Engineer: An alanine in a loop of the target, a protein activator from Pseudomonadaceae, offers our nanobody both its methyl group and its backbone.

The target sequence is MKMSKISVATAALALCMGASSAMAVTITPTNTKFSAKGVSVVKPGLLPAVTCNVEFIGTTNNNNTATITAVNITGGGSCALAGTAGLPWTLTATSTTTGTVSGVKFTVAGVNCSSSPVTVNGAWSNSANTLTLTPNQPVGSCTIQSLSVSPNPAFTVLP

The starting nanobody is QVQLQESGGGLVQAGGSLRLSCAASGSLSSFRISGWYRQAPGKQRELLASISTGGSTLYADSVKDRFTISRDNAKNTVYLQINSLKPEDTAVYYCNSFRFRGNQEKESYWGQGTQVTVSS

Backbone model:
């Protein structure tokens, strides 16, 4: 644009502030069943952290969200002490590089980590095909020290 | 109705041992995760040990060398062996069990507690 300096200033206010309203992202492939596998490390209260394999199973929607309908937790040992609640959860791409999972509830070692659903945040990479949660996120009396998953089929988050 | 009943508490001298039992009564058919907690006067209830139906365990660091949780599935009973007792172990000890329906937490049950008093 040879947007005059005047028009750019006015349009920039409306444009940049309206970017969130005009440029919603999409999780692709849409309407597609997926399995996202990875590793979680969760510390239940004052008990030692537990490292487990996780698998999120769900379906992408026709927008910036996906619905997580099952969570499989394996890895032997203390991973038998983990369970989830409040499914389905919602995965939301909030930009091409950020996302959230909302509705999250889980129990580890008899610790009901949250009485209410929580939202957790993460970074997304198209090139790595990986959602990595922000480290050390509190969920009630528990801490998600790390969690990273990669969906199959691979996702691409497009503007 | 499903109820959990603790037993095996009492007065014991420092250095002694007790075996606590948590038996389900009523129509509890199974529970996936059980744990032992304690609460001393003026303190919050703390989780000491947890055990799955399959026998996997996790312990708080403060007790892992002295306490052992175990489970007898045939008797539907969870035990806590508490050894080398110290006066600071004096508390009411509670058991707790979780029942899941499928992959979702459904029900949590608590016992009434059993008193452990450790004299110096």
């Amino acid at each position: 644009m040879k947007m005059s300096k005047i028009s750019v200033a006015t349009a920039a206010l409306a444009l940049c502030m309206g970017a969130s309203s005009a440029m919603a992202v999409t999780i692709t492939p849409t309407n597609t069943k997926f399995s996202a596998k990875g590793v979680s490390v969760v510390k239940p209260g004052l008990l030692p952290a537990v490292t487990c394999n996780v698998e999120f199973i769900g379906t992408t929607n026709n927008n910036n969200t996906a619905t997580i309908t099952a969570v499989n937790i394996t890895g032997g040992g203390s991973c038998a002490l983990a369970g989830t609640a409040g499914l389905p959860w919602t995965l939301t791409a909030t930009s091409t590089t950020t996302g959230t999972v909302s509705g999250v509830k889980f129990t580890v070692a008899g610790v009901n980590c949250s009485s209410s659903p929580v939202t957790v945040n993460g970074a997304w990479s198209n090139s790595a095909n990986t959602l990595t949660l922000t480290p050390n996120q509190p969920v009630g009396s528990c801490t998600i020290q790390s969690l990273s998953v990669s969906p199959n089929p691979a996702f691409t988050v497009l503007p | 109705q499903v109820q959990l009943q603790e037993s095996g508490g009492g007065l014991v001298q420092a250095g002694g041992s007790l075996r606590l039992s948590c038996a389900a009564s009523g129509s509890l058919s199974s529970f996936r995760i059980s744990g032992w907690y304690r609460q001393a006067p003026g303190k919050q209830r703390e989780l000491l040990a947890s055990i799955s139906t399959g026998g996997s365990t996790l312990y708080a660091d403060s007790v892992k060398d002295r306490f052992t949780i175990s489970r007898d599935n045939a008797k539907n009973t969870v035990y806590l062996q508490i050894n080398s007792l110290k006066p600071e172990d004096t508390a009411v000890y509670y058991c707790n069990s979780f029942r899941f329906r499928g992959n979702q937490e459904k029900e949590s049950y608590w016992g009434q507690g059993t008193q452990v008093t450790v004299s110096s």

Analyst: That is target Ala109; numbering runs sequentially along each chain, without an antibody scheme. All structures and outcomes here are computed, not measured. Each round is compared with the parent, the best design so far.

Engineer: Binder Ser50, in CDR2, lies against Ala109 and hydrogen-bonds to its backbone. What does Ser50Arg do?

Analyst: It is predicted to bind much more weakly, with no reliable pose. Arginine probably cannot fit where serine sits so close to the target backbone.

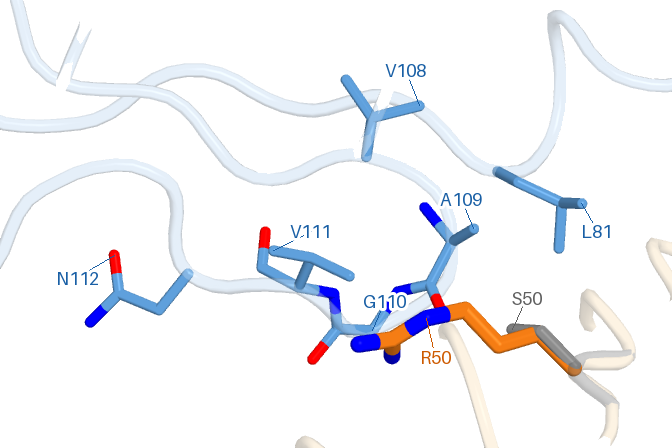
Ser50Arg overlaid on the parent's pose near target Leu81 and Ala109, with the old side chain gray, the new orange and target residues blue. Dashes in these pictures mark polar contacts in a single prediction; the discussion ignores those that don't recur across predictions.

Engineer: Also in CDR2, Leu58 rests on target Leu47 and Pro48, which Tyr59 only grazes. What about Leu58Tyr + Tyr59His?

Analyst: The calculation strongly disfavors the pair and settles on no pose. A ring at 58 may crowd that target loop, but neither mutation is tested alone.

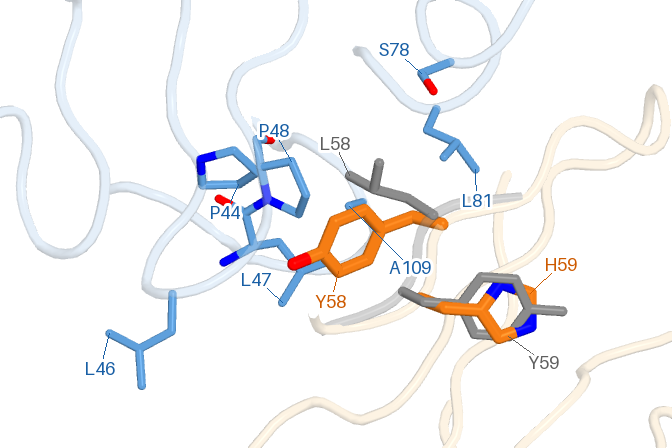
Leu58Tyr + Tyr59His overlaid on the parent's pose, with target Leu47 and Pro48.

Engineer: Ile33 in CDR1 contacts target Leu81, and Phe100 in CDR3 covers target Gly83. How does Ile33Thr + Phe100Leu fare?

Analyst: It is predicted to bind more weakly. Leu100 still covers Gly83, but Thr33 leaves Leu81 and merely brushes Ala109 and Gly110. Losing that hydrophobic contact may be the cost, although binder Leu58 now reaches Leu81 and binder Lys106 bonds to Gly110's backbone.

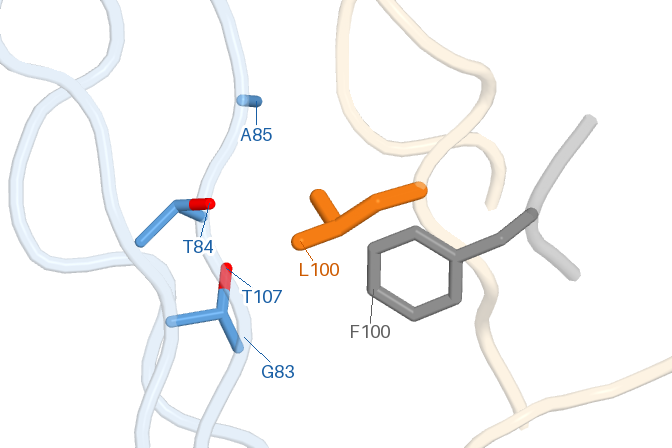
Phe100Leu near target Gly83 and Thr107, with the parent overlaid on the new pose.

Engineer: Ser56 in CDR2 touches target Gly77 and hydrogen-bonds to its backbone. And Ser56Leu?

Analyst: Predicted binding is far weaker, and the pose is uncertain. Glycine lets a partner approach closely, so leucine is probably too bulky here.

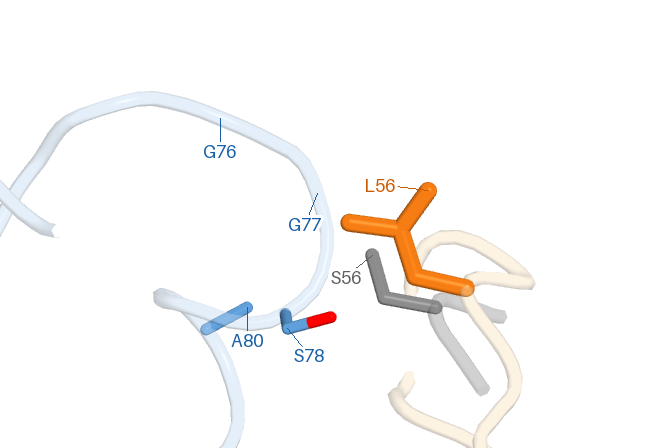
Ser56Leu beside target Gly77, Ser78 and Ala80.

Engineer: Take Phe100Tyr + Gln104Arg in CDR3. Phe100 sits on Gly83, while Gln104 skims target Gly86 and Leu87.

Analyst: The prediction is essentially unchanged. Tyr100 contacts and hydrogen-bonds to target Thr107, but binder Phe98 loses its hold there, and Arg104 finds no lasting partner. Binder Thr57 gains a backbone hydrogen bond to target Ser78. Gains and losses may cancel, so the parent stays.

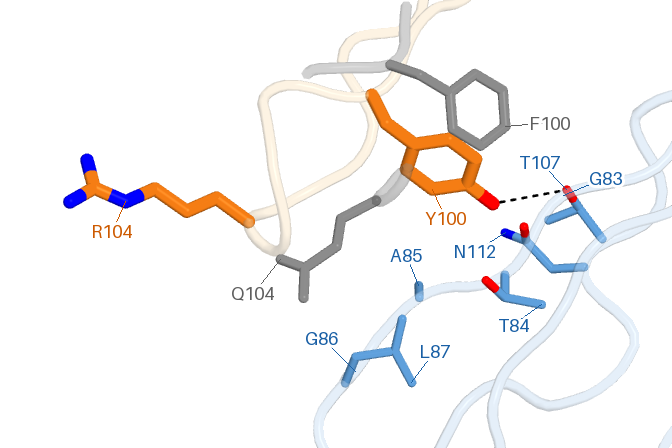
Phe100Tyr + Gln104Arg with target Gly83, Leu87 and Thr107.

Engineer: What if Ser50Lys replaces the serine bonded to Ala109?

Analyst: It is heavily disfavored by the calculation, and no dependable pose emerges. Lysine is slimmer than arginine, but likely still too long and charged for this spot.

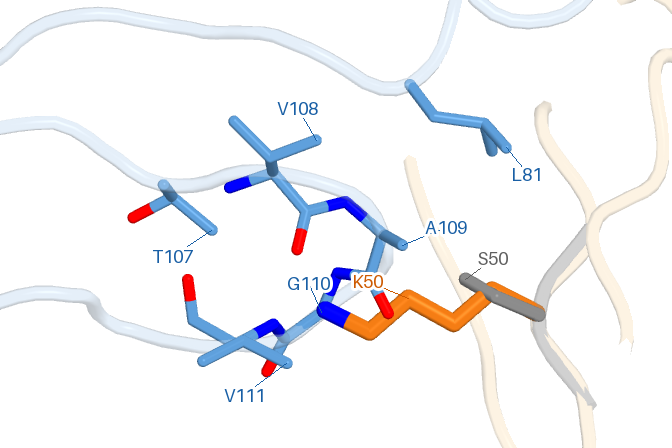
Ser50Lys overlaid on the parent's pose near target Leu81, Ala109 and Gly110.

Engineer: Ser56 bonds to Gly77, and Phe98 in CDR3 leans on target Thr107 and Gly110. What comes of Ser56Ala + Phe98Ile?

Analyst: This pair is predicted to bind more tightly and becomes the parent. Ala56 stays against Gly77, Ile98 against Gly110, and binder Asn103 gains a backbone hydrogen bond with target Leu87. Small size seems to matter more than the hydroxyl at 56, though the credit cannot be divided between the mutations.

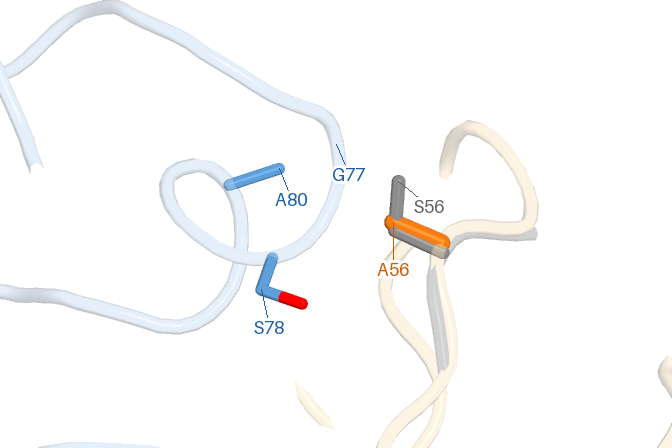
Ser56Ala beside target Gly77, Ser78 and Ala80.

Engineer: That CDR3 asparagine bonds to target Thr69's backbone, pairs backbones with Gly86 and Leu87, and touches Leu87. How about Asn103His?

Analyst: The calculation rates it about level, so it is not kept. Histidine preserves the backbone pairing and Leu87 contact, trading the Thr69 bond for contact with target Ala70, apparently an even exchange.

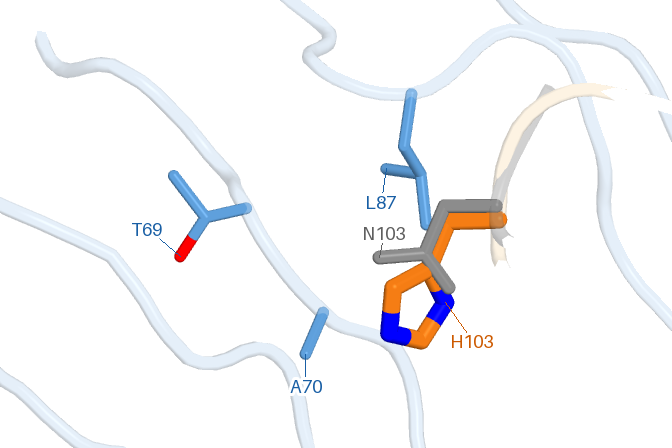
Asn103His with target Thr69, Ala70 and Leu87.

Engineer: In this parent, Ser50 touches Leu81 as well as Ala109, and Leu58 remains on target Leu47 and Pro48. What of Ser50Val + Leu58Ile?

Analyst: Much weaker binding is predicted, without a trustworthy pose. Valine has no hydroxyl to offer Ala109, and both replacements branch near the backbone, which may spoil a close fit. Either could be responsible.

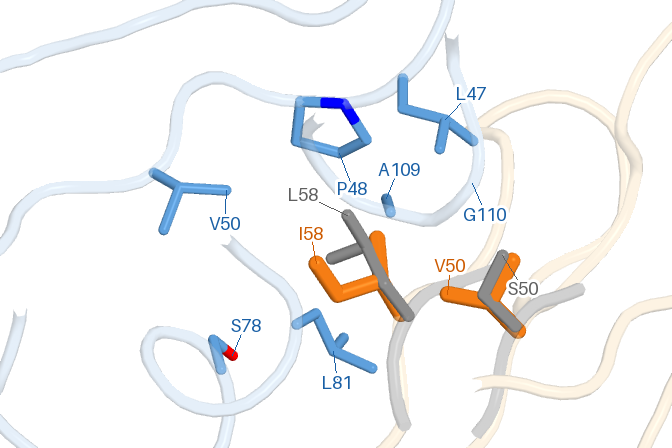
Ser50Val + Leu58Ile with target Leu47, Pro48, Leu81 and Ala109.

Engineer: Consider Ser50Arg + Ile51Val + Phe100Tyr. Ser50 holds Ala109, its neighbor Ile51 hardly reaches Leu81, and Phe100 covers Gly83.

Analyst: The calculation disfavors this by a wide margin and cannot place the binder reliably. Arg50 alone did likewise, so it is the likeliest cause.

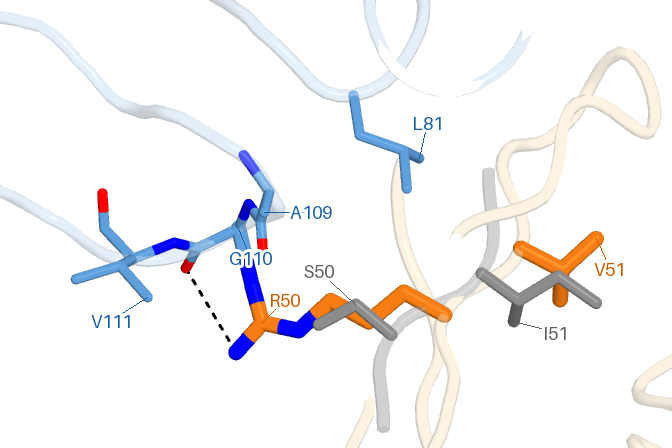
Ser50Arg + Ile51Val near target Leu81, Ala109 and Gly110.

Engineer: What does Asn103Gln do to the contacts with Thr69, Gly86 and Leu87?

Analyst: It is favored by the calculation and carried forward. Gln103 retains the Gly86 and Leu87 contacts, but now touches target Val71 and bonds to its backbone. The extra methylene plausibly lets the amide reach that strand. Binder Phe100 also gains Thr107, while Gln104 loses a bond to Leu87.

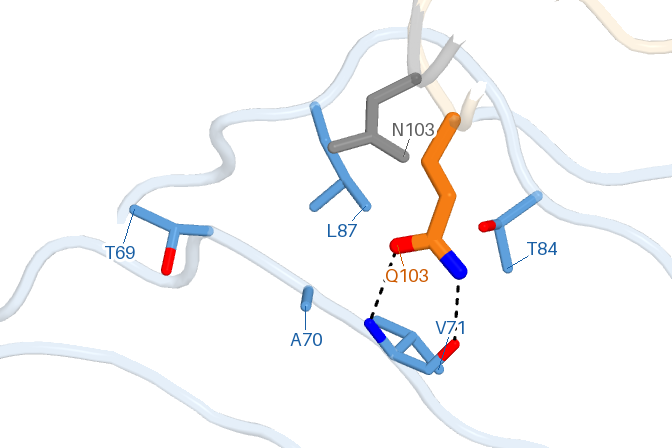
Asn103Gln with target Thr69, Val71 and Leu87.

Engineer: And Ser50Glu + Leu58Phe + Tyr59Arg? Ser50 meets Leu81 and Ala109, Leu58 meets target Leu47 and Pro48, and Tyr59 grazes that same pair.

Analyst: It is predicted to bind far more weakly, with no convincing pose. Glutamate would put charge against nonpolar residues, and phenylalanine adds bulk, but their effects cannot be separated.

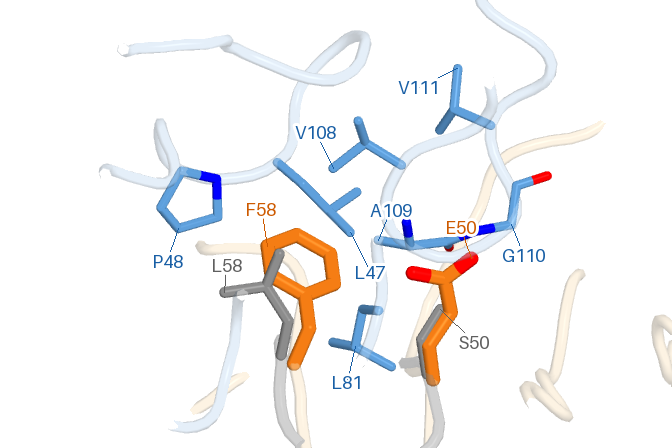
Ser50Glu + Leu58Phe overlaid on the parent's pose, with target Leu47, Pro48 and Ala109.

Engineer: Ser50 still bonds to Ala109, and Phe100 now spans target Gly83, Thr84 and Thr107. How does Ser50Gln + Phe100Tyr compare?

Analyst: The calculation strongly disfavors it, leaving the pose unresolved. Tyr100 was tolerated in an earlier pairing, which points to Gln50. Glutamine is neutral, so size alone may be enough to disrupt this spot.

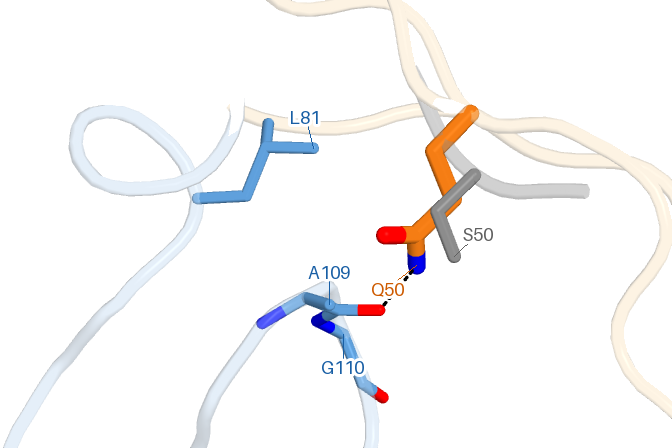
Ser50Gln near target Leu81, Ala109 and Gly110.

Engineer: Arg32 in CDR1 hydrogen-bonds to target Ala82's backbone, and Tyr59 sits at the fringe of target Leu47 and Pro48. What about Arg32Ser + Tyr59Leu?

Analyst: Predicted binding weakens. Ser32 loses the bond and only brushes target Ala80, while Leu59 stays peripheral. Serine's shorter reach is a plausible cause, though not an isolated one.

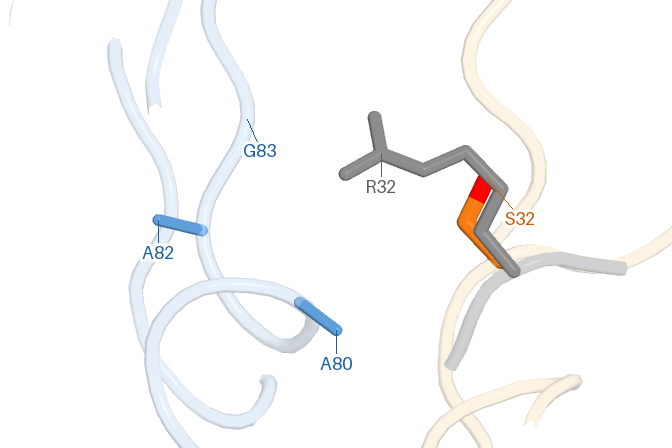
Arg32Ser with target Ala80, Ala82 and Gly83.

Engineer: Ile33 touches Leu81 and Ala109, Gly54 in CDR2 has no stable contact, and Glu105 in CDR3 skims target Ala85. What follows from Ile33Val + Gly54Asp + Glu105Pro?

Analyst: The trio is predicted to bind more tightly and is kept. Val33 preserves both contacts, Asp54 grazes Ala80, and Pro105 settles on Gly83 and Thr107. Binder Thr57 bonds to Ser78, Leu58 reaches target Val50, and Gln103 bonds to target Ile73's backbone. Meanwhile Phe100 leaves Gly83 and Thr84, and Arg32 loses its Ala82 bond, so that bond is not essential. Proline may stiffen CDR3, but no single mutation can claim the gain.

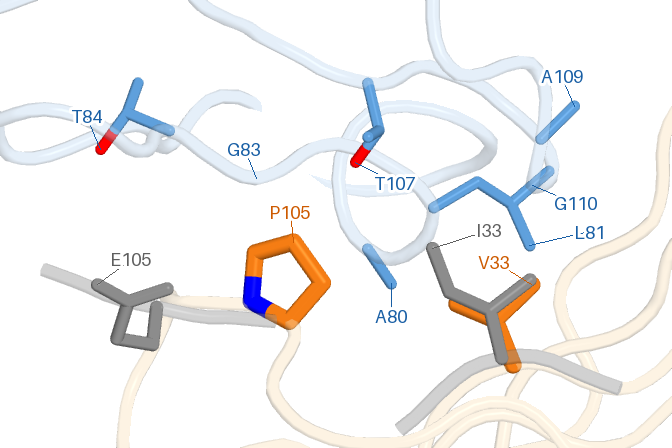
Ile33Val + Glu105Pro with target Leu81, Gly83, Thr107 and Ala109.

Engineer: Which design is best overall?

Analyst: That one, carrying Ile33Val + Gly54Asp + Ser56Ala + Phe98Ile + Asn103Gln + Glu105Pro. It is predicted to bind far more tightly than the start, with a confidently modelled interface.

Its sequence is QVQLQESGGGLVQAGGSLRLSCAASGSLSSFRVSGWYRQAPGKQRELLASISTDGATLYADSVKDRFTISRDNAKNTVYLQINSLKPEDTAVYYCNSIRFRGQQPKESYWGQGTQVTVSS

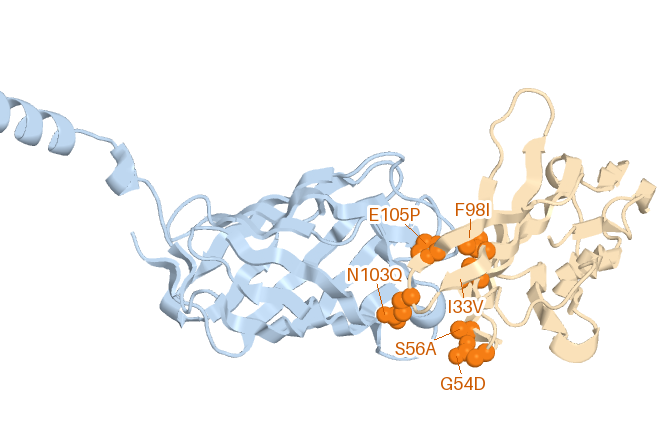
The final complex, target pale blue and binder pale orange, with side chains that differ from the start as orange spheres.

Engineer: So what does this target want from a binder?

Analyst: The predictions favor small side chains in CDR2: serine at 50, bonded to target Ala109's backbone, and alanine or serine at 56 against Gly77. They favor nonpolar cover, with Val33 on target Leu81 and Leu58 on target Leu47, Pro48 and Val50. In CDR3, the favored design sets Ile98 on Gly110 and Pro105 on Gly83 and Thr107, while Gln103 offers an amide to exposed target backbone.

They argue against anything larger or charged at 50 and against leucine at 56. More tentatively, since these came with other mutations, they discourage replacing Leu58, making 33 polar or shortening Arg32.